Biochemist: The target is a bacterial DUF2750 domain-containing protein.

Target sequence: MPELRQEYLDILEKREWSVSSYTDDGRVEIEWYSPAGEDFIICVGVEKFPDEVLDYSDSFDVDEHIAMWIETKQNGTHGVPGARQIVHDAEEIEKELDELAFELQEAERKLWLTGITAPSAR

Starting minibinder: GRLTPMEMWRIMKRIYRKIMKGRAADPEEIARLVDRMLELKADVLEALQSDDEEERRQAAFVAARHRKFLRELFAKLAQ

The two are predicted to dock like this:
Amino acid sequence: MPELRQEYLDILEKREWSVSSYTDDGRVEIEWYSPAGEDFIICVGVEKFPDEVLDYSDSFDVDEHIAMWIETKQNGTHGVPGARQIVHDAEEIEKELDELAFELQEAERKLWLTGITAPSAR
Amino acid sequence: GRLTPMEMWRIMKRIYRKIMKGRAADPEEIARLVDRMLELKADVLEALQSDDEEERRQAAFVAARHRKFLRELFAKLAQ
């Protein structure tokens, strides 16, 4: 079973992401706690992990995430602090995904420039 | 304050999704969003020349990513 490179694990740890599991099909679950304390979990391929996270971050739809939380959070009534917290939380998740993707891309580029890895299909 | 390239990128992605997923209210809103997108594109290009190395790296990251979004956006608007 392939595991993440130490360089990527160091970035995850620094940004307070944890690895919750590796799957049999070569994917990894990583977890981040949002400001509201919700578990945000993504499951992406271990091979080309920086590209996998980048693709996830590019596709993350903050409005769909907000809508999903509003629908599942029965106490979002009266347009009050719950709704603002949900919006803020989704925006912070979007921001963190962007920052994680950027740092992983920079780490991959450094590995490539030093001859440790081959360039990904960019 | 002045936006970082990463903040510009998040706004660009939100504009892209709003237009591409049909969430804009009317043609006047679409026009404003396109103007904003073009302003952000220009700001990213300017940031490539920043004295700050981190800003240049962020701008390069955004510049590499936004081309596909802009191509798709303009293709939709041409319909």

Structural biologist: All the structures and binding effects we discuss are predicted, not measured.

Biochemist: The first step is R10E. Binder R10 lies against target E94, K95 and D98, forming a salt bridge with D98. Does the variant show enhanced predicted affinity over the start?

Structural biologist: No, diminished, so the start remains the running best. E10 still meets target E94, but puts a negative charge beside both E94 and D98. Repulsion is the likely cost.

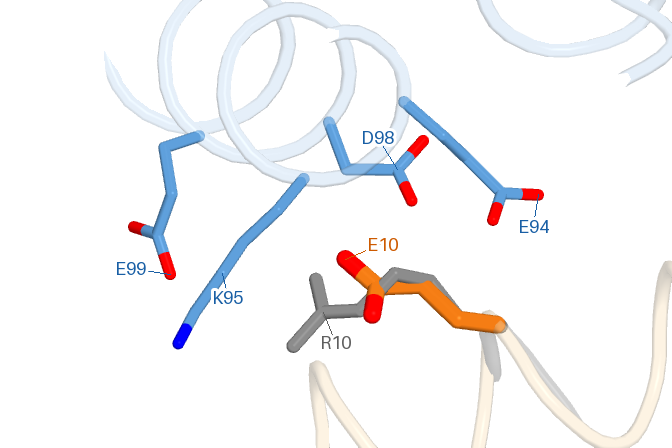
R10E, with the old side chain in gray, the new one in orange, and target E94, K95, D98 and E99 in blue. In every panel, a dashed line is a polar contact in that particular model; the text counts only contacts that most of the models share.

Biochemist: Binder M6 rests on target D98 and F102. Is predicted binding gained or reduced with M6N?

Structural biologist: Greatly reduced. N6 only grazes target E99. A short, polar amide probably cannot cover the F102 ring as methionine's flexible, nonpolar chain does.

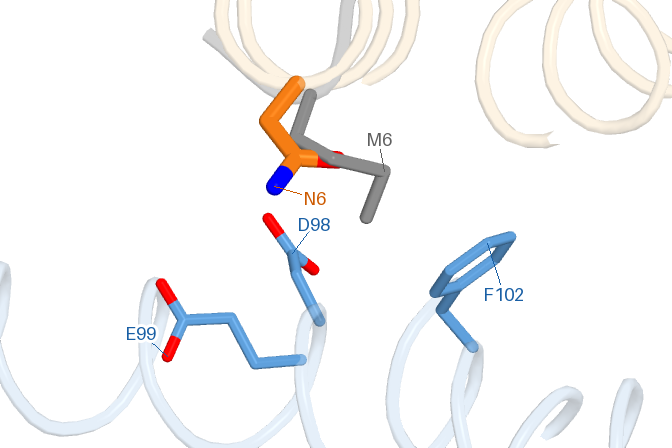
M6N beside target D98, E99 and F102.

Biochemist: M6H/R14H replaces that methionine along with binder R14, which pairs with target E91 and E94. Does it leave predicted affinity intact?

Structural biologist: No, affinity drops. H6 contacts target F102 and hydrogen-bonds to E99, while H14 finds no lasting partner. The binder shifts, bringing its W9 onto target F102 and costing its R10 some packing. Lost salt bridges may contribute, but I cannot separate the two replacements.

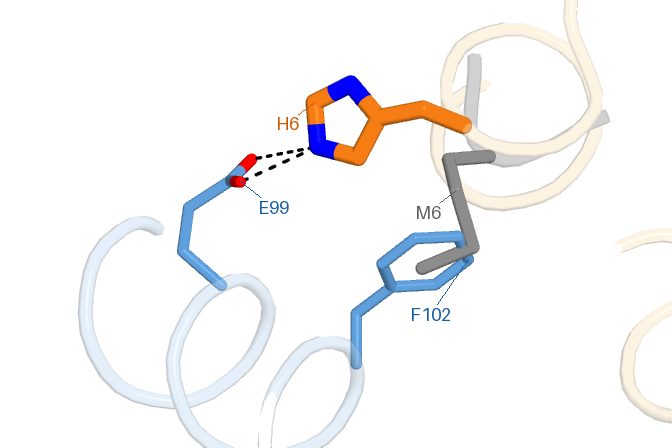
M6H with target E99 and F102, the old binder superimposed on the new pose.

Biochemist: Binder loop residue R23 bridges to target D61, D63 and E64, and binder Q58 leans on target F102. Is modelled binding preserved, improved, or reduced following R23V/Q58W?

Structural biologist: Sharply reduced. W58 still meets target F102, but V23 is out of contact, and binder M6 loses F102. Removing a positive charge from that acidic cluster is a plausible cause, though the bulky tryptophan may also disturb its neighbours.

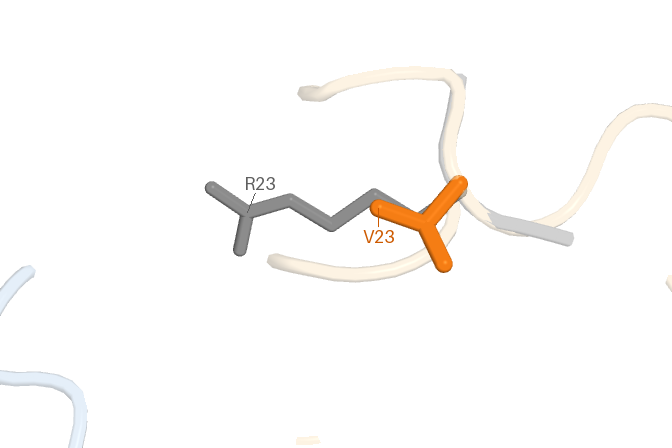
R23V, with the old binder overlaid on the new pose and no target residue near enough to draw.

Biochemist: F69, in the binder's third helix, just brushes target D58. Does F69M show enhanced predicted affinity over the running best?

Structural biologist: No, comparable, and it is not kept. M69 has no persistent contact, while binder K13 gains a salt bridge to target D58. The ring seems to contribute little here.

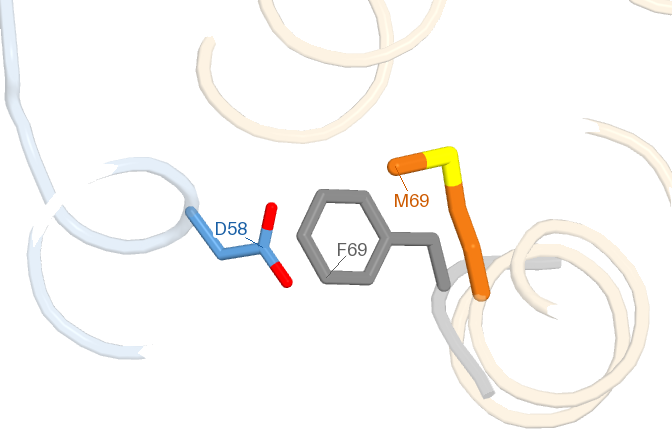
F69M near target D58.

Biochemist: Back to binder R10 and its contacts with target E94, K95 and D98. Is computed binding gained or reduced with R10Y?

Structural biologist: Reduced, by a lot. Y10 fails to settle on the target, and binder M6 loses target F102, although binder W9 reaches target D98. A rigid ring may fit this charged patch less well than a flexible chain.

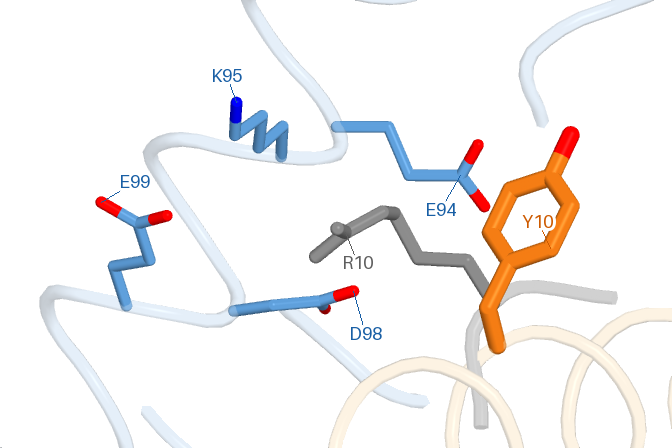
R10Y with target E94, K95, D98 and E99.

Biochemist: R10Y/R57Y also replaces binder R57, which lies on target F102 and pairs with E106. Does predicted affinity stay intact?

Structural biologist: No, it drops steeply. This time Y10 hydrogen-bonds to target E99 and the K95 backbone, while Y57 lies along target F102, E106 and R109, hydrogen-bonding to the last. These contacts apparently cannot replace what the arginines supply. Binder K13 also loses its bond to the target S57 backbone.

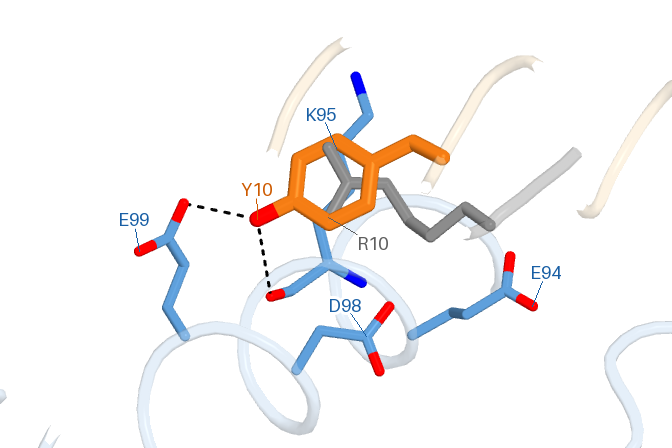
R10Y in the double variant, with target E94, K95, D98 and E99.

Biochemist: Binder M8 and A60, in the first and third helices, have no regular target partners. Is predicted binding preserved, improved, or reduced following M8L/A60E?

Structural biologist: Improved, and this becomes the running best. Neither new residue engages the target, though binder R57 now nestles against target E106 and R109. The effect may be indirect, through how the helices sit, but the contacts don't establish that or say which replacement matters.

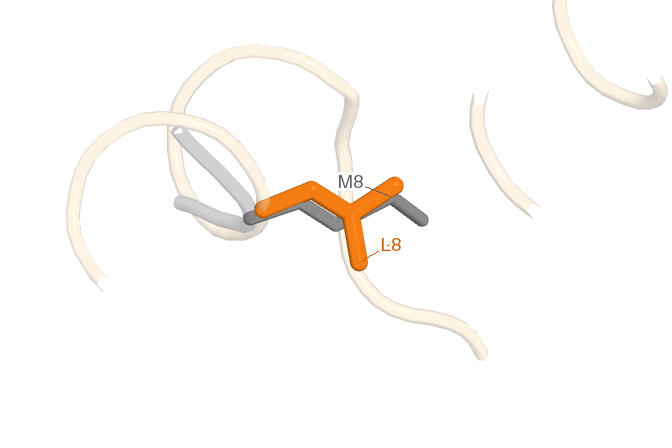
M8L, with no target residue close enough to show.

Biochemist: On that background, binder R57 spans target F102, E106 and R109, and binder R10 still pairs with target D98. Does R10E/R57W enhance modelled affinity?

Structural biologist: No, it is much diminished. W57 covers the same residues but cannot form the salt bridge to target E106. Binder E10 sits near target E94, and binder E54 near target E106. Losing two positive charges while bringing acids together probably suits this acidic surface poorly.

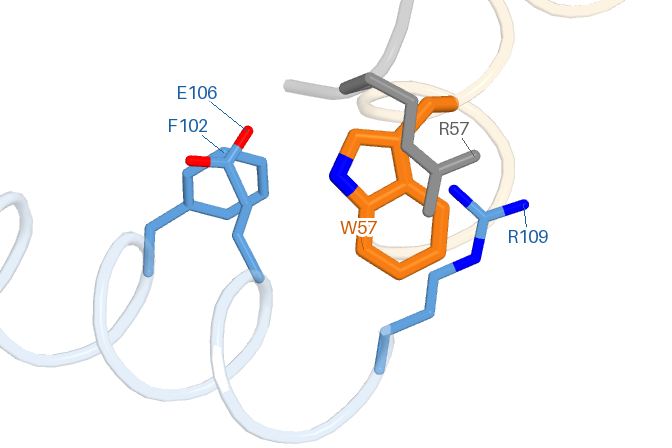
R57W against target F102, E106 and R109.

Biochemist: T4, in the loop before the binder's first helix, makes no sustained target contact. Is predicted binding gained or reduced with T4S?

Structural biologist: Gained, so T4S joins M8L/A60E. S4 also stays off the target, but binder M6 adds contact with target E99, and binder W9 with target L54 and S57, while binder R23 loses target D63. Perhaps removing a methyl group lets the helix settle differently.

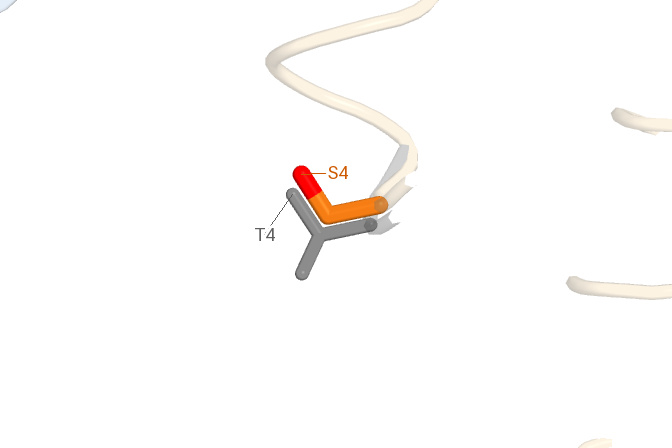
T4S, with no target residue within drawing range.

Biochemist: Binder R57 and K68 form salt bridges with target E106 and D58, respectively. Does R57S/K68R leave computed affinity intact?

Structural biologist: No, it falls a long way. S57 hydrogen-bonds to target E106 but gives up the salt bridge and packing. R68 loses target D58 and ends up near target R122, another positive charge. Either change could hurt, and arginine does not simply reproduce lysine's contact here.

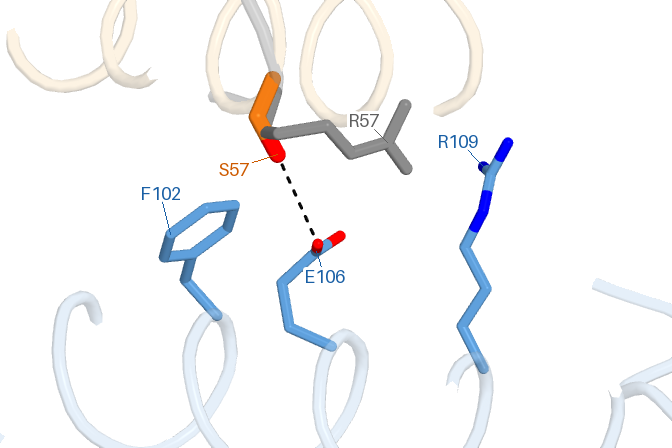
R57S with target F102, E106 and R109.

Biochemist: R17, in the binder's first helix, hydrogen-bonds to the target F60 backbone and pairs with D61. Is predicted binding preserved, improved, or reduced following R17H?

Structural biologist: Improved, and R17H is carried forward. H17 gives up the salt bridge but bonds to the backbones of both target D58 and F60, resting against S59 and D61. Binder K13 also gains a salt bridge to target E94. The compact ring, with its two nitrogens, seems well matched to the backbone exposed around this target loop.

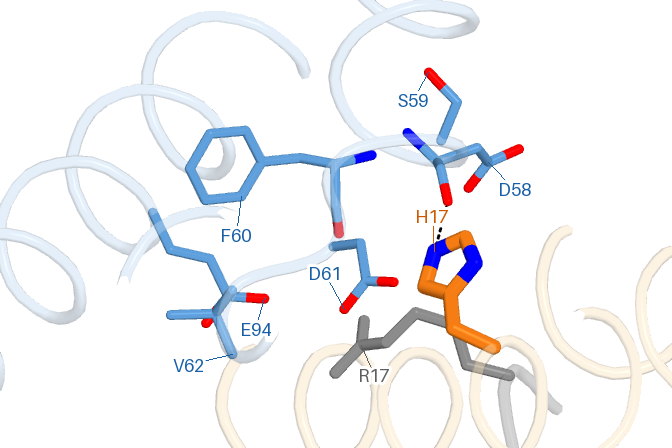
R17H among target D58, S59, F60, D61, V62 and E94.

Biochemist: Binder F61 sits against target L54, F102 and Q105, and binder R57 still pairs with target E106. Does R57D/F61W show enhanced predicted affinity over the running best?

Structural biologist: No, diminished. W61 keeps those partners and adds target A101, but D57 only skims target F102. I suspect that losing arginine's reach and charge outweighs any extra packing, although F61W is not assessed alone.

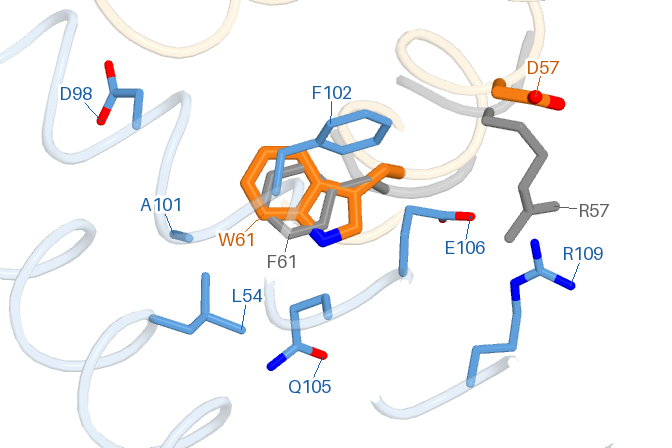
R57D/F61W with target L54, A101, F102, Q105, E106 and R109.

Biochemist: H17L/Q58D replaces the backbone-bonding histidine and the binder glutamine lying on target F102. Is modelled binding gained or reduced?

Structural biologist: Strongly reduced. L17 still touches target S59 and D61, but its side chain cannot hydrogen-bond. The binder's new D58 hardly reaches target F102 and adds negative charge facing an acidic protein. Both could contribute.

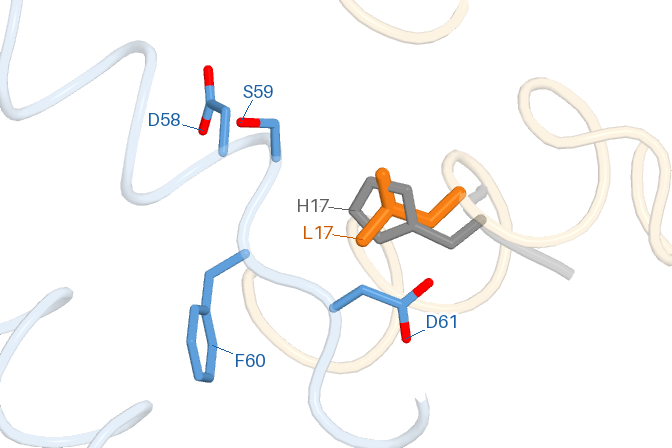
H17L beside target D58, S59, F60 and D61.

Biochemist: Binder R10 now lies along target E94 and K95 and bridges to D98. Does R10Q leave predicted affinity intact?

Structural biologist: Yes, essentially intact, though the running best keeps R10. Q10 retains only the contact with target E94. The salt bridge thus looks dispensable on this background, suggesting that glutamate's charge and tyrosine's shape explain their losses better than arginine's absence does.

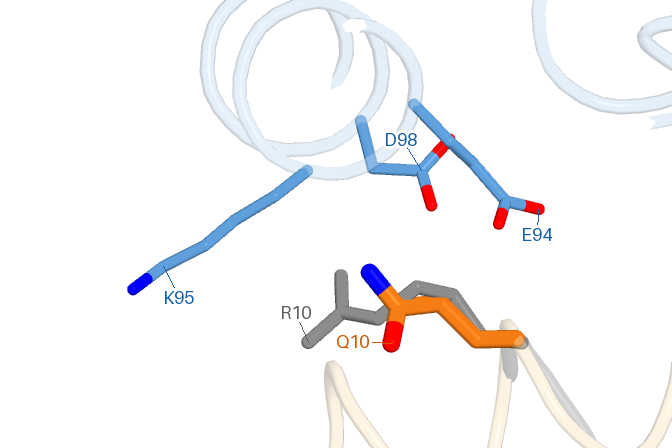
R10Q with target E94, K95 and D98.

Biochemist: Binder W9 touches target L54, S57, D58 and D98, with a hydrogen bond to D58, while binder L70 has no stable target partner. Is computed binding preserved, improved, or reduced following W9L/L70F?

Structural biologist: Preserved, and the running best stands. L9 keeps only target D98, and F70 stays off the interface. Binder K13 trades target E94 for a hydrogen bond to S57, while binder R14 picks up E94. That rearrangement may compensate.

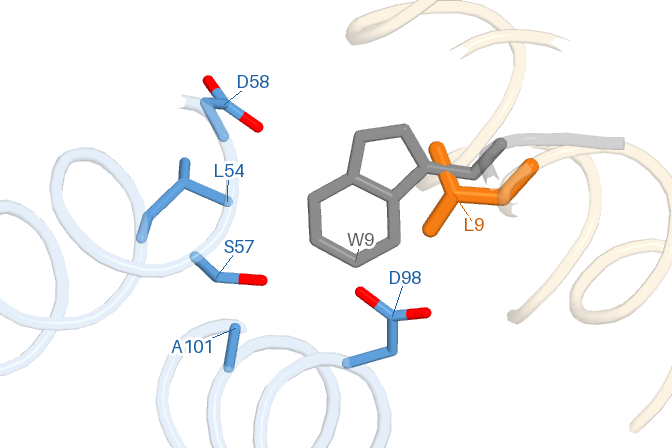
W9L in the double variant, with target L54, S57, D58, D98 and A101.

Biochemist: And W9L alone, replacing that same broadly contacting ring? Is predicted affinity enhanced?

Structural biologist: No, comparable, so W9 stays. L9 again meets only target D98, and binder K13 and R14 rearrange similarly. L70F therefore doesn't seem to mask a penalty in the previous step. A residue with extensive contacts can still be replaceable.

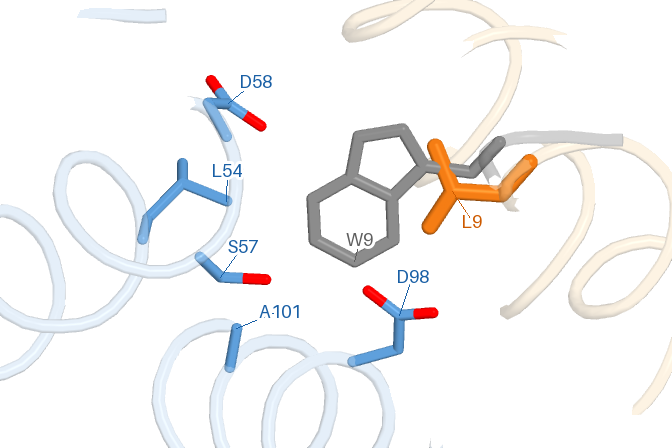
W9L alone, with target L54, S57, D58, D98 and A101.

Biochemist: E54, in the binder's third helix, rests against target F102. Is predicted binding gained or reduced with E54Y?

Structural biologist: Neither; it's about unchanged, and E54 stays. Y54 also rests on target F102 and finds no new partner, which may be why the ring brings no clear benefit.

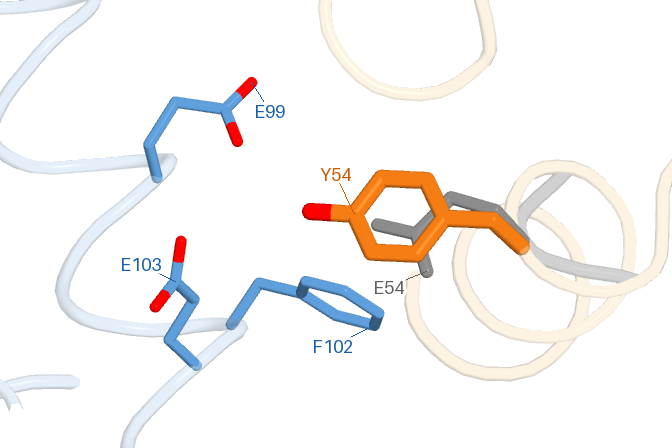
E54Y near target E99, F102 and E103.

Biochemist: Which design ranks highest overall?

Structural biologist: The one carrying T4S/M8L/R17H/A60E. It is predicted to bind far better than the start, with a confidently modelled interface. Of its replacements, only H17 consistently touches the target.

Final sequence: GRLSPMELWRIMKRIYHKIMKGRAADPEEIARLVDRMLELKADVLEALQSDDEEERRQAEFVAARHRKFLRELFAKLAQ

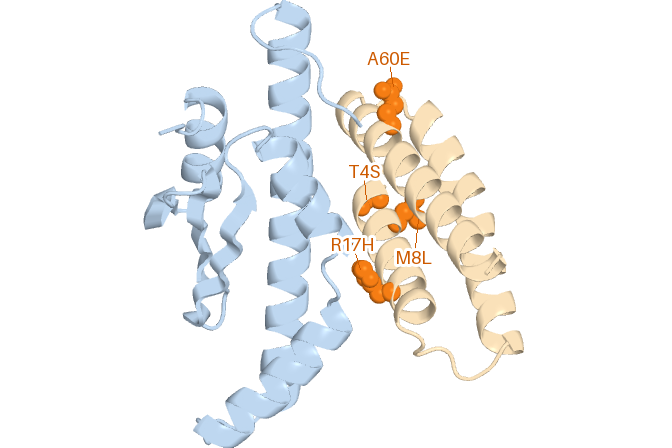
The final complex, with the target in pale blue, the binder in pale orange, and side chains that differ from the start as orange spheres.

Biochemist: So what does this target want from a binder?

Structural biologist: The predictions favor positive side chains facing its acids, and close packing around target F102. On the binder's first helix, that means flexible, nonpolar methionine at 6, lysine at 13 toward target E94 and D98, and histidine at 17 to bond with the target backbone. Position 10 accepts arginine or glutamine. Binder R14, K21 and R23 meet the acidic stretch of target D61, D63 and E64.

On the third helix, the favored designs keep arginine at 57 to reach target F102 and E106, and an aromatic ring at 61 between target L54 and F102. Binder R65 and K68 pair with target D58. The evidence for binder positions 14, 23, 57, 61 and 68 comes from combined replacements, and for 13, 21 and 65 from contacts alone.

Binder positions 9, 54 and 69 tolerate the replacements tried, while S4 and the L8/E60 pair appear to help indirectly. The predictions argue against a short polar residue at 6 and glutamate or tyrosine at 10. Less certainly, they also argue against giving up the hydrogen bonds at 17 or the arginines at 23 and 57.